A leucine on one of the target's helices lay at the centre of this binding site, with charged residues on either side of it. The target was a YgiT-type zinc finger protein from Bacillota, possibly a single domain of it, and the binder was a nanobody. All structures and binding outcomes here were predicted by computation, and none came from an assay.

Target sequence: MNGFCEKCRDTVDYNVKMIDKKKEIKGKMILYVGKEAYCAECKEEIFVPEVRDYNLRELDTAYRKVEN

Starting nanobody: QVQLVESGGGLVQAGGSLRLSCGASGTGSYIYSYGWYRQASGKQRELVASIYLSIITDYADSVKGRFTISRDNAKNTVYLQMNSLKPEDTAVYYCKASLYGSRGEVDYWGQGTQVTVSS

Folding the sequences together gives this model.
């Protein structure tokens, strides 16, 4: 798995960590399990579109469960 | 390549209803937001309605209570149900889709569909 690391200014391998996340929506605290990607070289969190997409889908699903 | 195709426009009498659809193709990315915009002849394009995920909707004051935005994620499609139409709603309606590309947020626009409301 590789992505662009801003700190390294290069395409790097990255590691994915599962992490508990929360977001307040319409006064409700929505809890979900998301992902974060970390540069294998410098260990900084990096932007990976597929990881962002995963988190957005999980947030939407978790909200639908709380909506009722 | 990402393409957005609007449909459902047409001519309708005041008080009538139309349902616009906008299908997105050419991407595997999650579309986190859709918007409907409209542009009347000689005027600037304005936001009509937007939807973030399936959660947060927003509407222009002029359409609140009459228009409803919704989405079907399985079909990559956004809808605009337009009820109690007025001549002032006459415009070309455009859909916008927002997603994350390799360098961050990217917006795509459709070519538009004409809605004409006669008195």

Numbering runs sequentially along each chain, without an antibody scheme. The central leucine, target Leu56, was surrounded by the binder's Tyr30 and Tyr32 in CDR1, Leu53 in CDR2 and Tyr100 in CDR3. Nearby, the target's Arg52, Asp53 and Asp60 offered hydrogen bonds, while its Ile25, Phe47 and Tyr63 offered hydrophobic surface.

Each design carried several replacements, all in the binder, and was compared with the reference, the best design up to that point. The starting nanobody was the first reference.

## Design 1

Ser54→Lys in CDR2 was paired with Tyr100→Ala in CDR3. Ser54 had hydrogen-bonded to target Asp60, and Tyr100 had lain against target Phe47, Arg52 and Leu56, with a hydrogen bond to the arginine. For this variant, predicted affinity fell relative to the reference. No reliable binding arrangement emerged. Lysine could complement Asp60 in principle, but losing both a compact hydrogen-bonding group and a broad ring probably cost more.

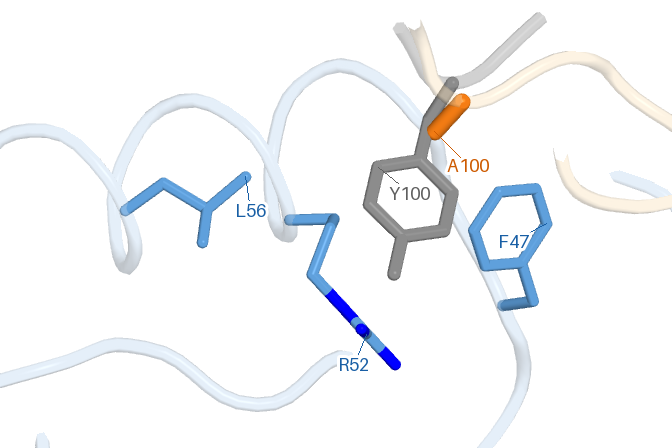
Tyr100→Ala is shown with the old side chain in gray, the new one in orange, and target Phe47, Arg52 and Leu56 in blue. These views use one predicted model apiece and draw its polar contacts as dashes; only those that persist from model to model count as bonds in the text.

## Design 2

The replacements were Ser54→Asp, Tyr100→Phe and, in CDR3, Ser102→Tyr. Ser54 and Tyr100 had held target Asp60 and Arg52 respectively, while Ser102 had only grazed target Phe47 and Pro49. With these present, modelled binding appeared diminished. The binder's position was uncertain. Aspartate beside Asp60 would bring like charges together, and phenylalanine lacks tyrosine's hydroxyl, so either could have contributed.

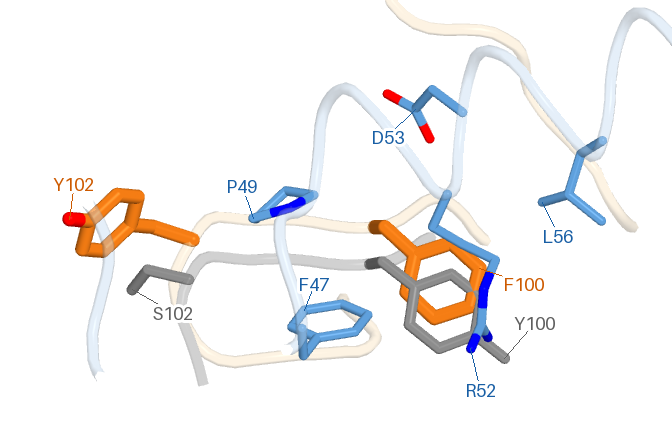
Tyr100→Phe and Ser102→Tyr are shown with target Phe47, Pro49, Arg52 and Leu56.

## Design 3

Ile56→Val in CDR2 came with Gly104→Phe in CDR3. The isoleucine had rested on target Ile25, and the glycine had brushed target Phe47. The pair was predicted to render the binder less sticky toward the target. The complex could not be modelled with confidence. Valine may have reached Ile25 less well, or a bulky ring in place of glycine may have distorted CDR3.

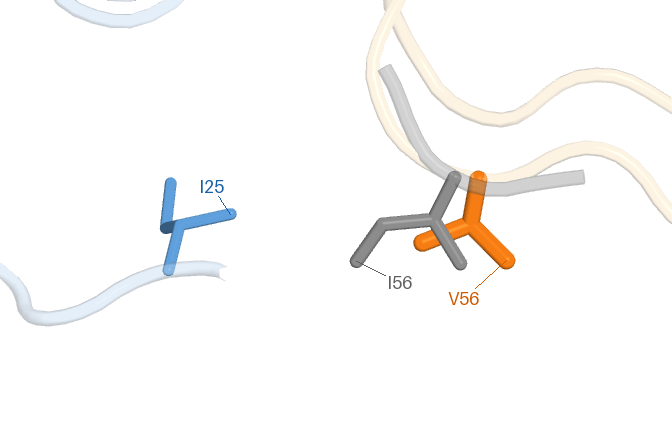
Ile56→Val is shown beside target Ile25.

## Design 4

This design combined Ile55→Ser in CDR2 with Ser102→Asn. Ile55 had packed against target Ile25 and Tyr63, its backbone hydrogen-bonding to target Lys26, and Ser102 had skimmed target Phe47 and Pro49. Computed affinity rose, and this variant became the reference.

Ser55 made only a glancing contact with target Arg64. Asn102 hydrogen-bonded to target Glu6 and leaned on Phe47, while binder Tyr30 lost a hydrogen bond to target Asp60. The longer amide may have helped, or the small serine may have let CDR2 settle differently, since binder Ile56 now reached target Tyr63.

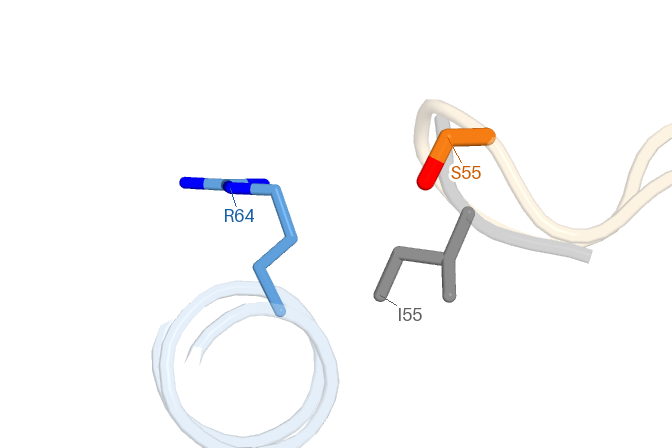
Ile55→Ser is shown near target Arg64.

## Design 5

Ser98→Thr and Asn102→Tyr both altered CDR3. Ser98 had no lasting contact with the target, whereas Asn102 had engaged target Glu6 and Phe47. In their presence, predicted binding appeared greatly diminished. No dependable pose was found. Threonine's branched side chain may have disturbed the base of the loop, though its effect could not be separated from the tyrosine's.

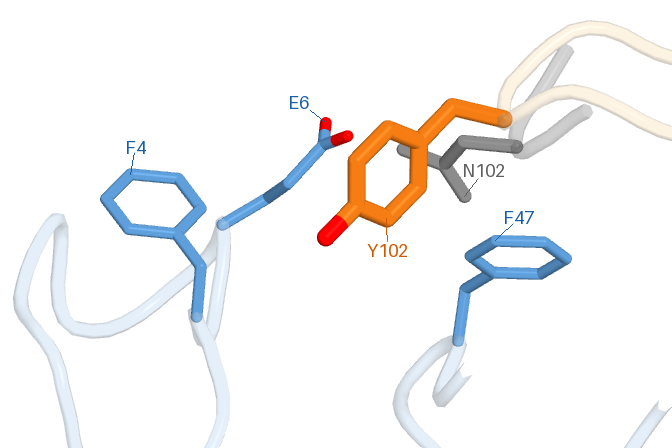
Asn102→Tyr is shown with target Phe4, Glu6 and Phe47.

## Design 6

Ser29→Leu in CDR1 joined Tyr52→Asn and Ser55→Gly in CDR2. Ser29 had hydrogen-bonded to target Arg52. Tyr52 had lightly touched target Lys23 and Leu59, and Ser55 target Arg64. The combination rendered the binder far less sticky in the prediction. Its placement was unresolved. Leucine cannot make serine's side-chain hydrogen bond, and the other replacements may have loosened CDR2.

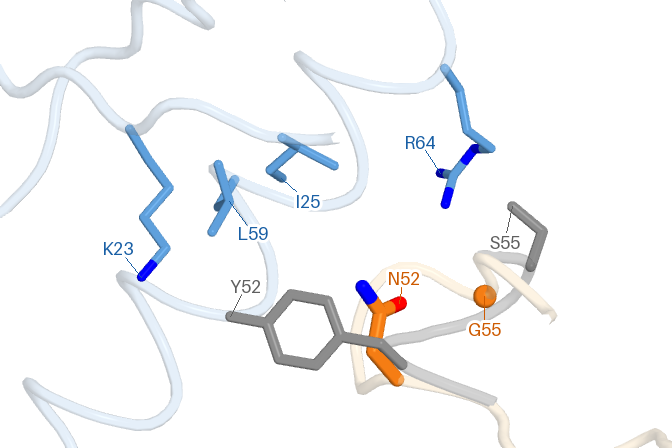
Tyr52→Asn and Ser55→Gly are shown with target Lys23, Ile25, Leu59 and Arg64.

## Design 7

Tyr30→Phe, Tyr32→Ile and Leu53→Phe changed residues that had all touched target Leu56. Tyr30 had also met target Asp53 and Arg57, and Leu53 target Leu59 and Asp60. Predicted affinity for the target fell steeply. The model gave no trustworthy complex. All the new side chains were hydrophobic, which suggested that shape around Leu56 mattered as well as greasiness.

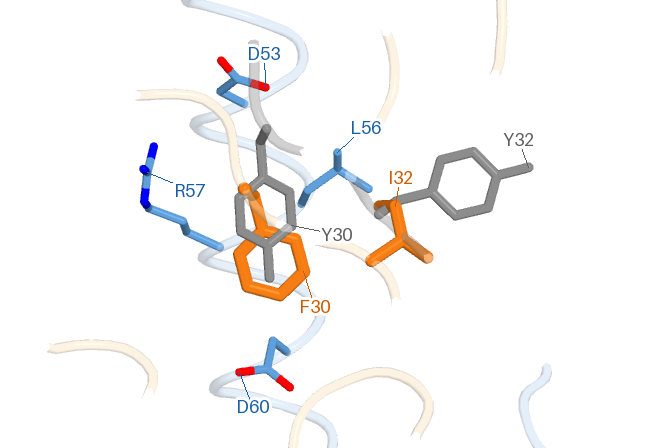
Tyr30→Phe and Tyr32→Ile are shown with target Asp53, Leu56, Arg57 and Asp60.

## Design 8

The replacements were Ser29→Thr, Tyr30→Phe and Asn102→Tyr. The original residues had hydrogen-bonded to target Arg52, Asp53 and Glu6 respectively, Tyr30 doing so through its backbone. With these changes, computed binding appeared diminished.

Phe30 kept that backbone bond and the packing against target Asp53, Leu56 and Arg57. Thr29 merely brushed Asp53, and Tyr102 lay against target Phe4. The lost hydrogen bonds to Arg52 and Glu6 were plausible costs, although neither was tested alone.

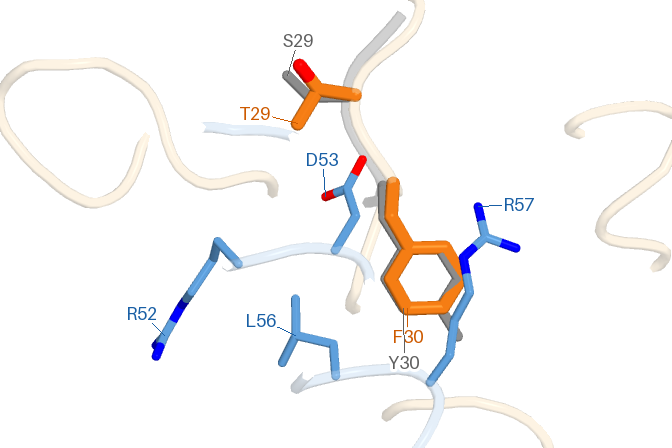
Tyr30→Phe and Ser29→Thr are shown with target Arg52, Asp53, Leu56 and Arg57.

## Design 9

Ser29→Lys and Tyr32→Ile altered CDR1, where the serine had bonded to target Arg52 and the tyrosine had covered target Leu56. They were predicted to make the binder much less sticky. No clear docking arrangement resulted. Lysine would put positive charge near Arg52, and isoleucine may have been a poor substitute for a flat ring.

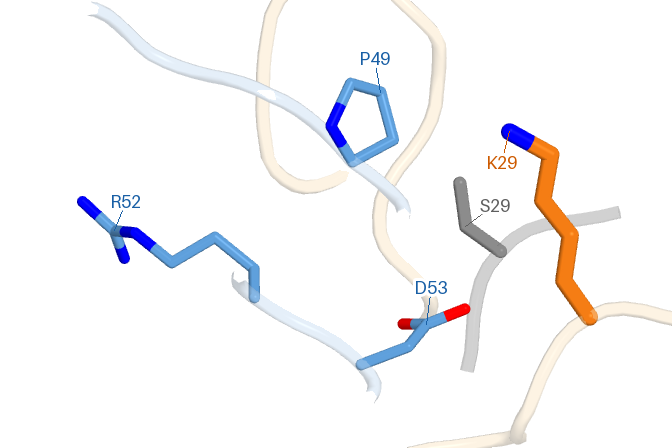
Ser29→Lys is shown with target Pro49, Arg52 and Asp53.

## Design 10

Ser29→Tyr accompanied Tyr30→Phe. Ser29 had contacted target Arg52, and Tyr30 target Asp53, Leu56 and Arg57. For this variant, modelled affinity dropped sharply. The pose was unreliable. Because Phe30 had kept its contacts in design 8, crowding by the large ring at position 29 seemed the likelier cause.

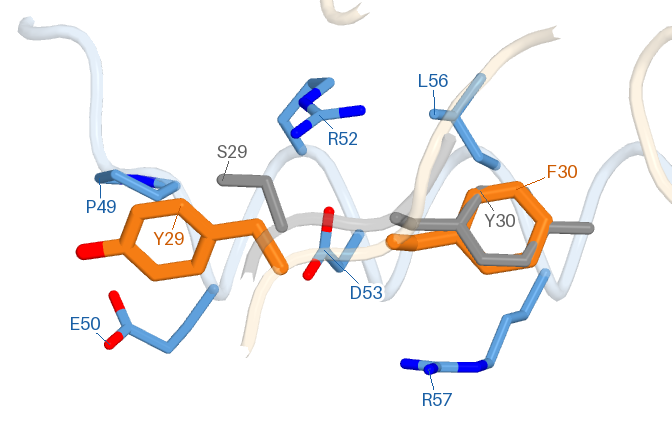
Tyr30→Phe and Ser29→Tyr are shown with target Arg52, Asp53, Leu56 and Arg57.

## Design 11

Leu53→Ile, Ser55→Asp and Ile56→Met all lay in CDR2. Leu53 had fitted against target Leu56, Leu59 and Asp60, Ser55 had grazed target Arg64, and Ile56 had rested on target Ile25 and Tyr63. In their presence, predicted binding appeared much weaker. The binder could not be placed with assurance. Moving the branch at position 53 and removing it at 56 may have spoiled a close fit, and the added charge was another possible cause.

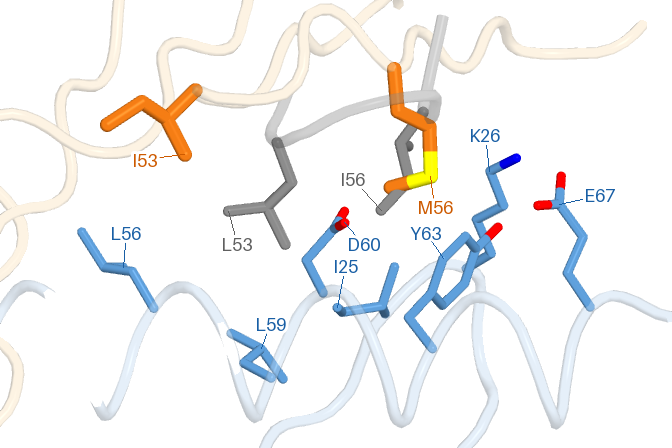
Ile56→Met and Leu53→Ile are shown with target Ile25, Leu56, Leu59, Asp60 and Tyr63.

## Design 12

Leu53→Phe was combined with Ser55→Arg. The leucine had sat against target Leu56, Leu59 and Asp60, and the serine at the edge of target Arg64. In the model, these rendered the binder far less sticky. No convincing complex formed. Phenylalanine may have been too large for the leucine's space, and arginine could have been repelled by Arg64.

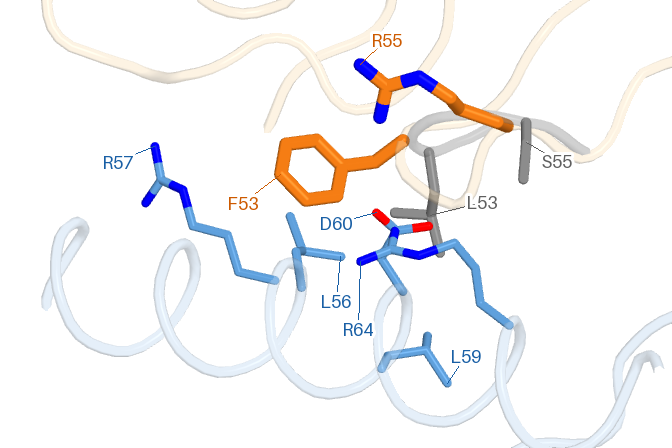
Leu53→Phe and Ser55→Arg are shown with target Leu56, Leu59, Asp60 and Arg64.

## Design 13

Ser29→Glu and Tyr100→Asp introduced acids at positions that had hydrogen-bonded to target Arg52. Tyr100 had also packed against that arginine and target Leu56. Computed affinity fell a long way. The binding geometry was left uncertain. Any attraction to Arg52 probably failed to repay the loss of the ring, and nearby target Asp53 may have repelled the acids.

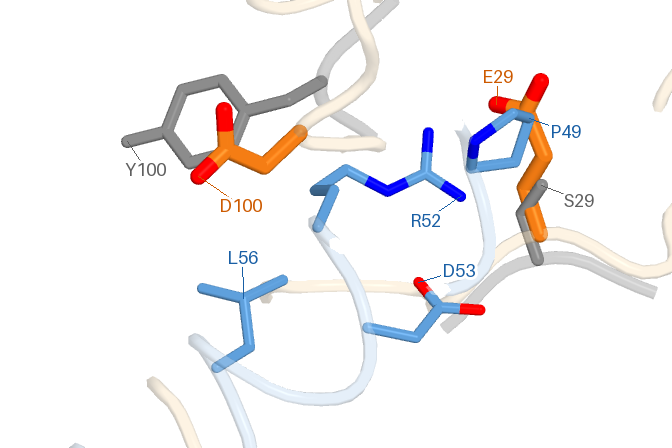
Tyr100→Asp and Ser29→Glu are shown with target Pro49, Arg52, Asp53 and Leu56.

## Design 14

Tyr32→Phe and Ser33→Glu in CDR1 came with Asn102→Tyr. Tyr32 had covered target Leu56, Ser33 had no persistent target contact, and Asn102 had engaged target Glu6 and Phe47. With these present, predicted binding appeared greatly enhanced, and this design became the reference.

Phe32 stayed on Leu56, and Glu33 found no regular partner on the target. Tyr102 only skimmed target Phe4, Phe47 and Pro49, while binder Tyr100 gained packing against Pro49. These modest shifts did not explain so large a gain. Tyr102 had also appeared in designs 2, 5 and 8, which suggested that the CDR1 replacements mattered, alone or together with it.

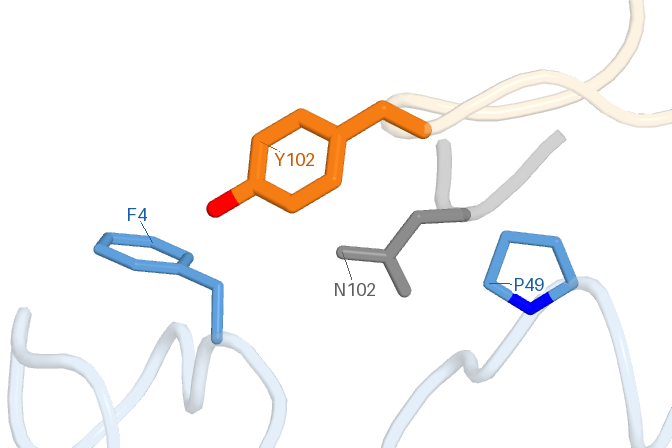
Asn102→Tyr is shown with target Phe4 and Pro49.

## Design 15

The replacements were Phe32→Leu, Ser55→Glu and Tyr100→Phe. Phe32 had lain on target Leu56, and Ser55 had brushed target Tyr63, Arg64 and Glu67. Tyr100 had spanned target Phe47, Pro49, Arg52 and Leu56, hydrogen-bonding to the arginine. The set was predicted to leave the binder much less sticky. No credible pose emerged. Losing the ring at 32, losing the hydroxyl at 100, or placing an acid near Glu67 could each have contributed.

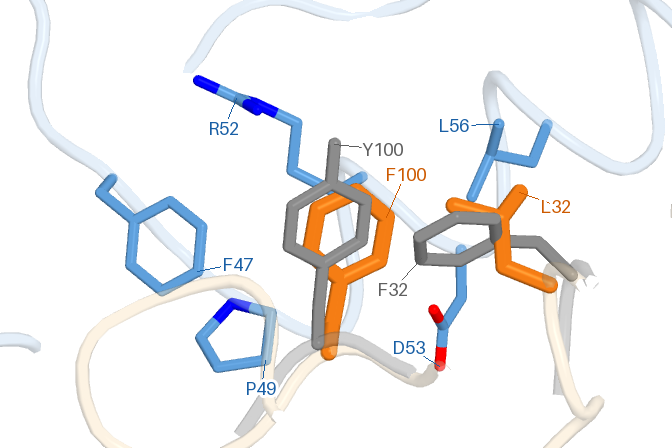
Tyr100→Phe and Phe32→Leu are shown with target Phe47, Pro49, Arg52 and Leu56.

## Design 16

Ser98→Thr and Leu99→Thr changed CDR3 residues that had made no sustained contact with the target. For this variant, predicted affinity fell markedly. Neither threonine engaged the target, but packing against target Pro49 passed from binder Tyr100 to Tyr102. That shift suggested an indirect effect on the loop's shape.

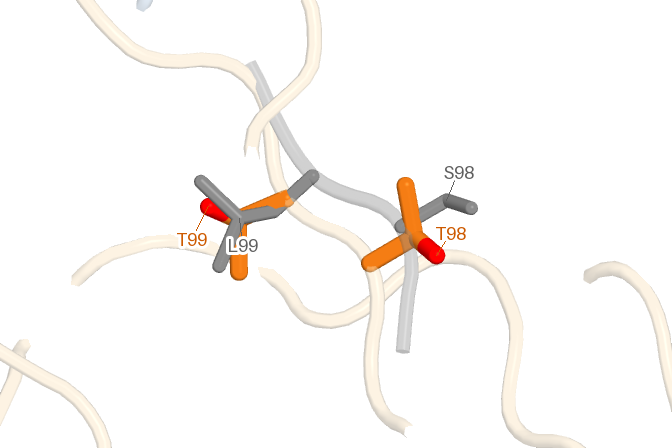
Ser98→Thr and Leu99→Thr are shown, with no target residue close enough to be drawn.

## Design 17

Ser54→Arg and Thr57→Asp in CDR2 joined Tyr102→Leu. Ser54 had hydrogen-bonded to target Asp60, the backbone of Thr57 had bonded to target Lys26, and Tyr102 had grazed target Phe4, Phe47 and Pro49. In their presence, modelled binding appeared strongly diminished.

Both backbone bonds, to Asp60 and Lys26, survived. Arg54 formed a salt bridge with Asp60 but also pressed against the like-charged target Arg64. Leu102 barely reached Phe47 and Pro49, and binder Tyr100 lost its Pro49 packing and its hydrogen bond to target Arg52. Repulsion and a loosened CDR3 may have outweighed the salt bridge.

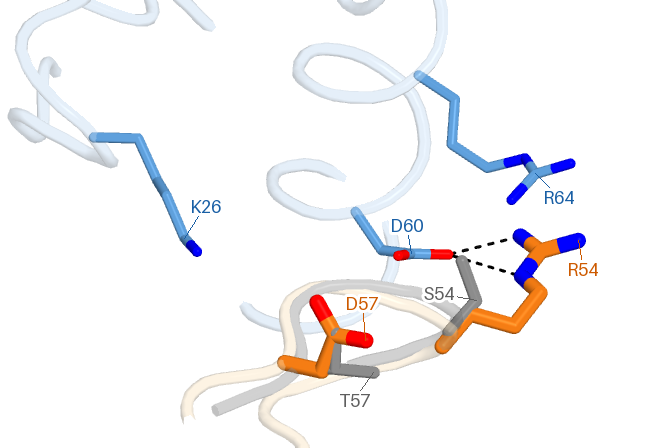
Ser54→Arg and Thr57→Asp are shown with target Lys26, Asp60 and Arg64.

## Design 18

Gly28→Ser and Tyr34→Met in CDR1 accompanied Ser55→Ile. Gly28 and Tyr34 had no stable target contacts, and Ser55 had lightly touched target Tyr63, Arg64 and Glu67. Together they rendered the binder far less sticky in the prediction.

Ser28 brushed target Arg57, Met34 stayed clear of the target, and binder Ser54 gained a hydrogen bond to Arg64. Ile55 packed against Tyr63 and made a backbone bond to target Lys26, but binder Ile56 and Thr57 lost those same contacts. This suggested that isoleucine had shifted CDR2, consistent with design 4, though the CDR1 changes may also have hurt.

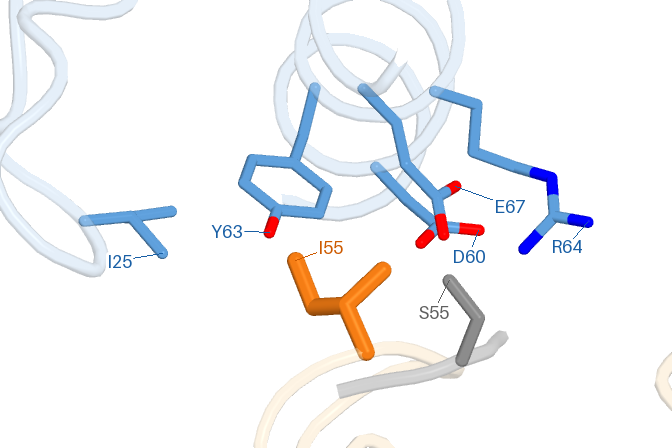
Ser55→Ile is shown with target Ile25, Asp60, Tyr63, Arg64 and Glu67.

## What the predictions favored

Design 14 was the best overall, differing from the start by Tyr32→Phe, Ser33→Glu, Ile55→Ser and Ser102→Tyr. It was predicted to bind far better than the starting nanobody, with moderate confidence in its interface.

Final sequence: QVQLVESGGGLVQAGGSLRLSCGASGTGSYIFEYGWYRQASGKQRELVASIYLSSITDYADSVKGRFTISRDNAKNTVYLQMNSLKPEDTAVYYCKASLYGYRGEVDYWGQGTQVTVSS

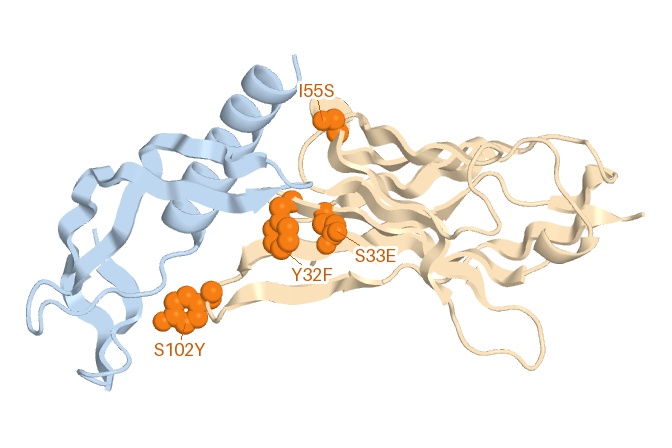
The final complex is shown with the target in pale blue, the binder in pale orange, and side chains that differ from the start as orange spheres.

No replacement was tested alone, so these preferences are inferences. The predictions favored enclosing target Leu56 with rings at binder positions 30 and 32 and a leucine at 53. They also favored Tyr100, which covered target Phe47, Pro49 and Leu56 while hydrogen-bonding to Arg52. In CDR2, they favored Ser54 against target Asp60, a small serine at 55, Ile56 on target Ile25 and Tyr63, and a backbone bond from position 57 to target Lys26.

The predictions argued against larger residues in place of Ser29, aliphatic residues at 32, charges at 54 or 55, reshaping Leu53 or Ile56, and replacing Tyr100. They also disfavored threonine at the base of CDR3, even though it did not engage the target directly.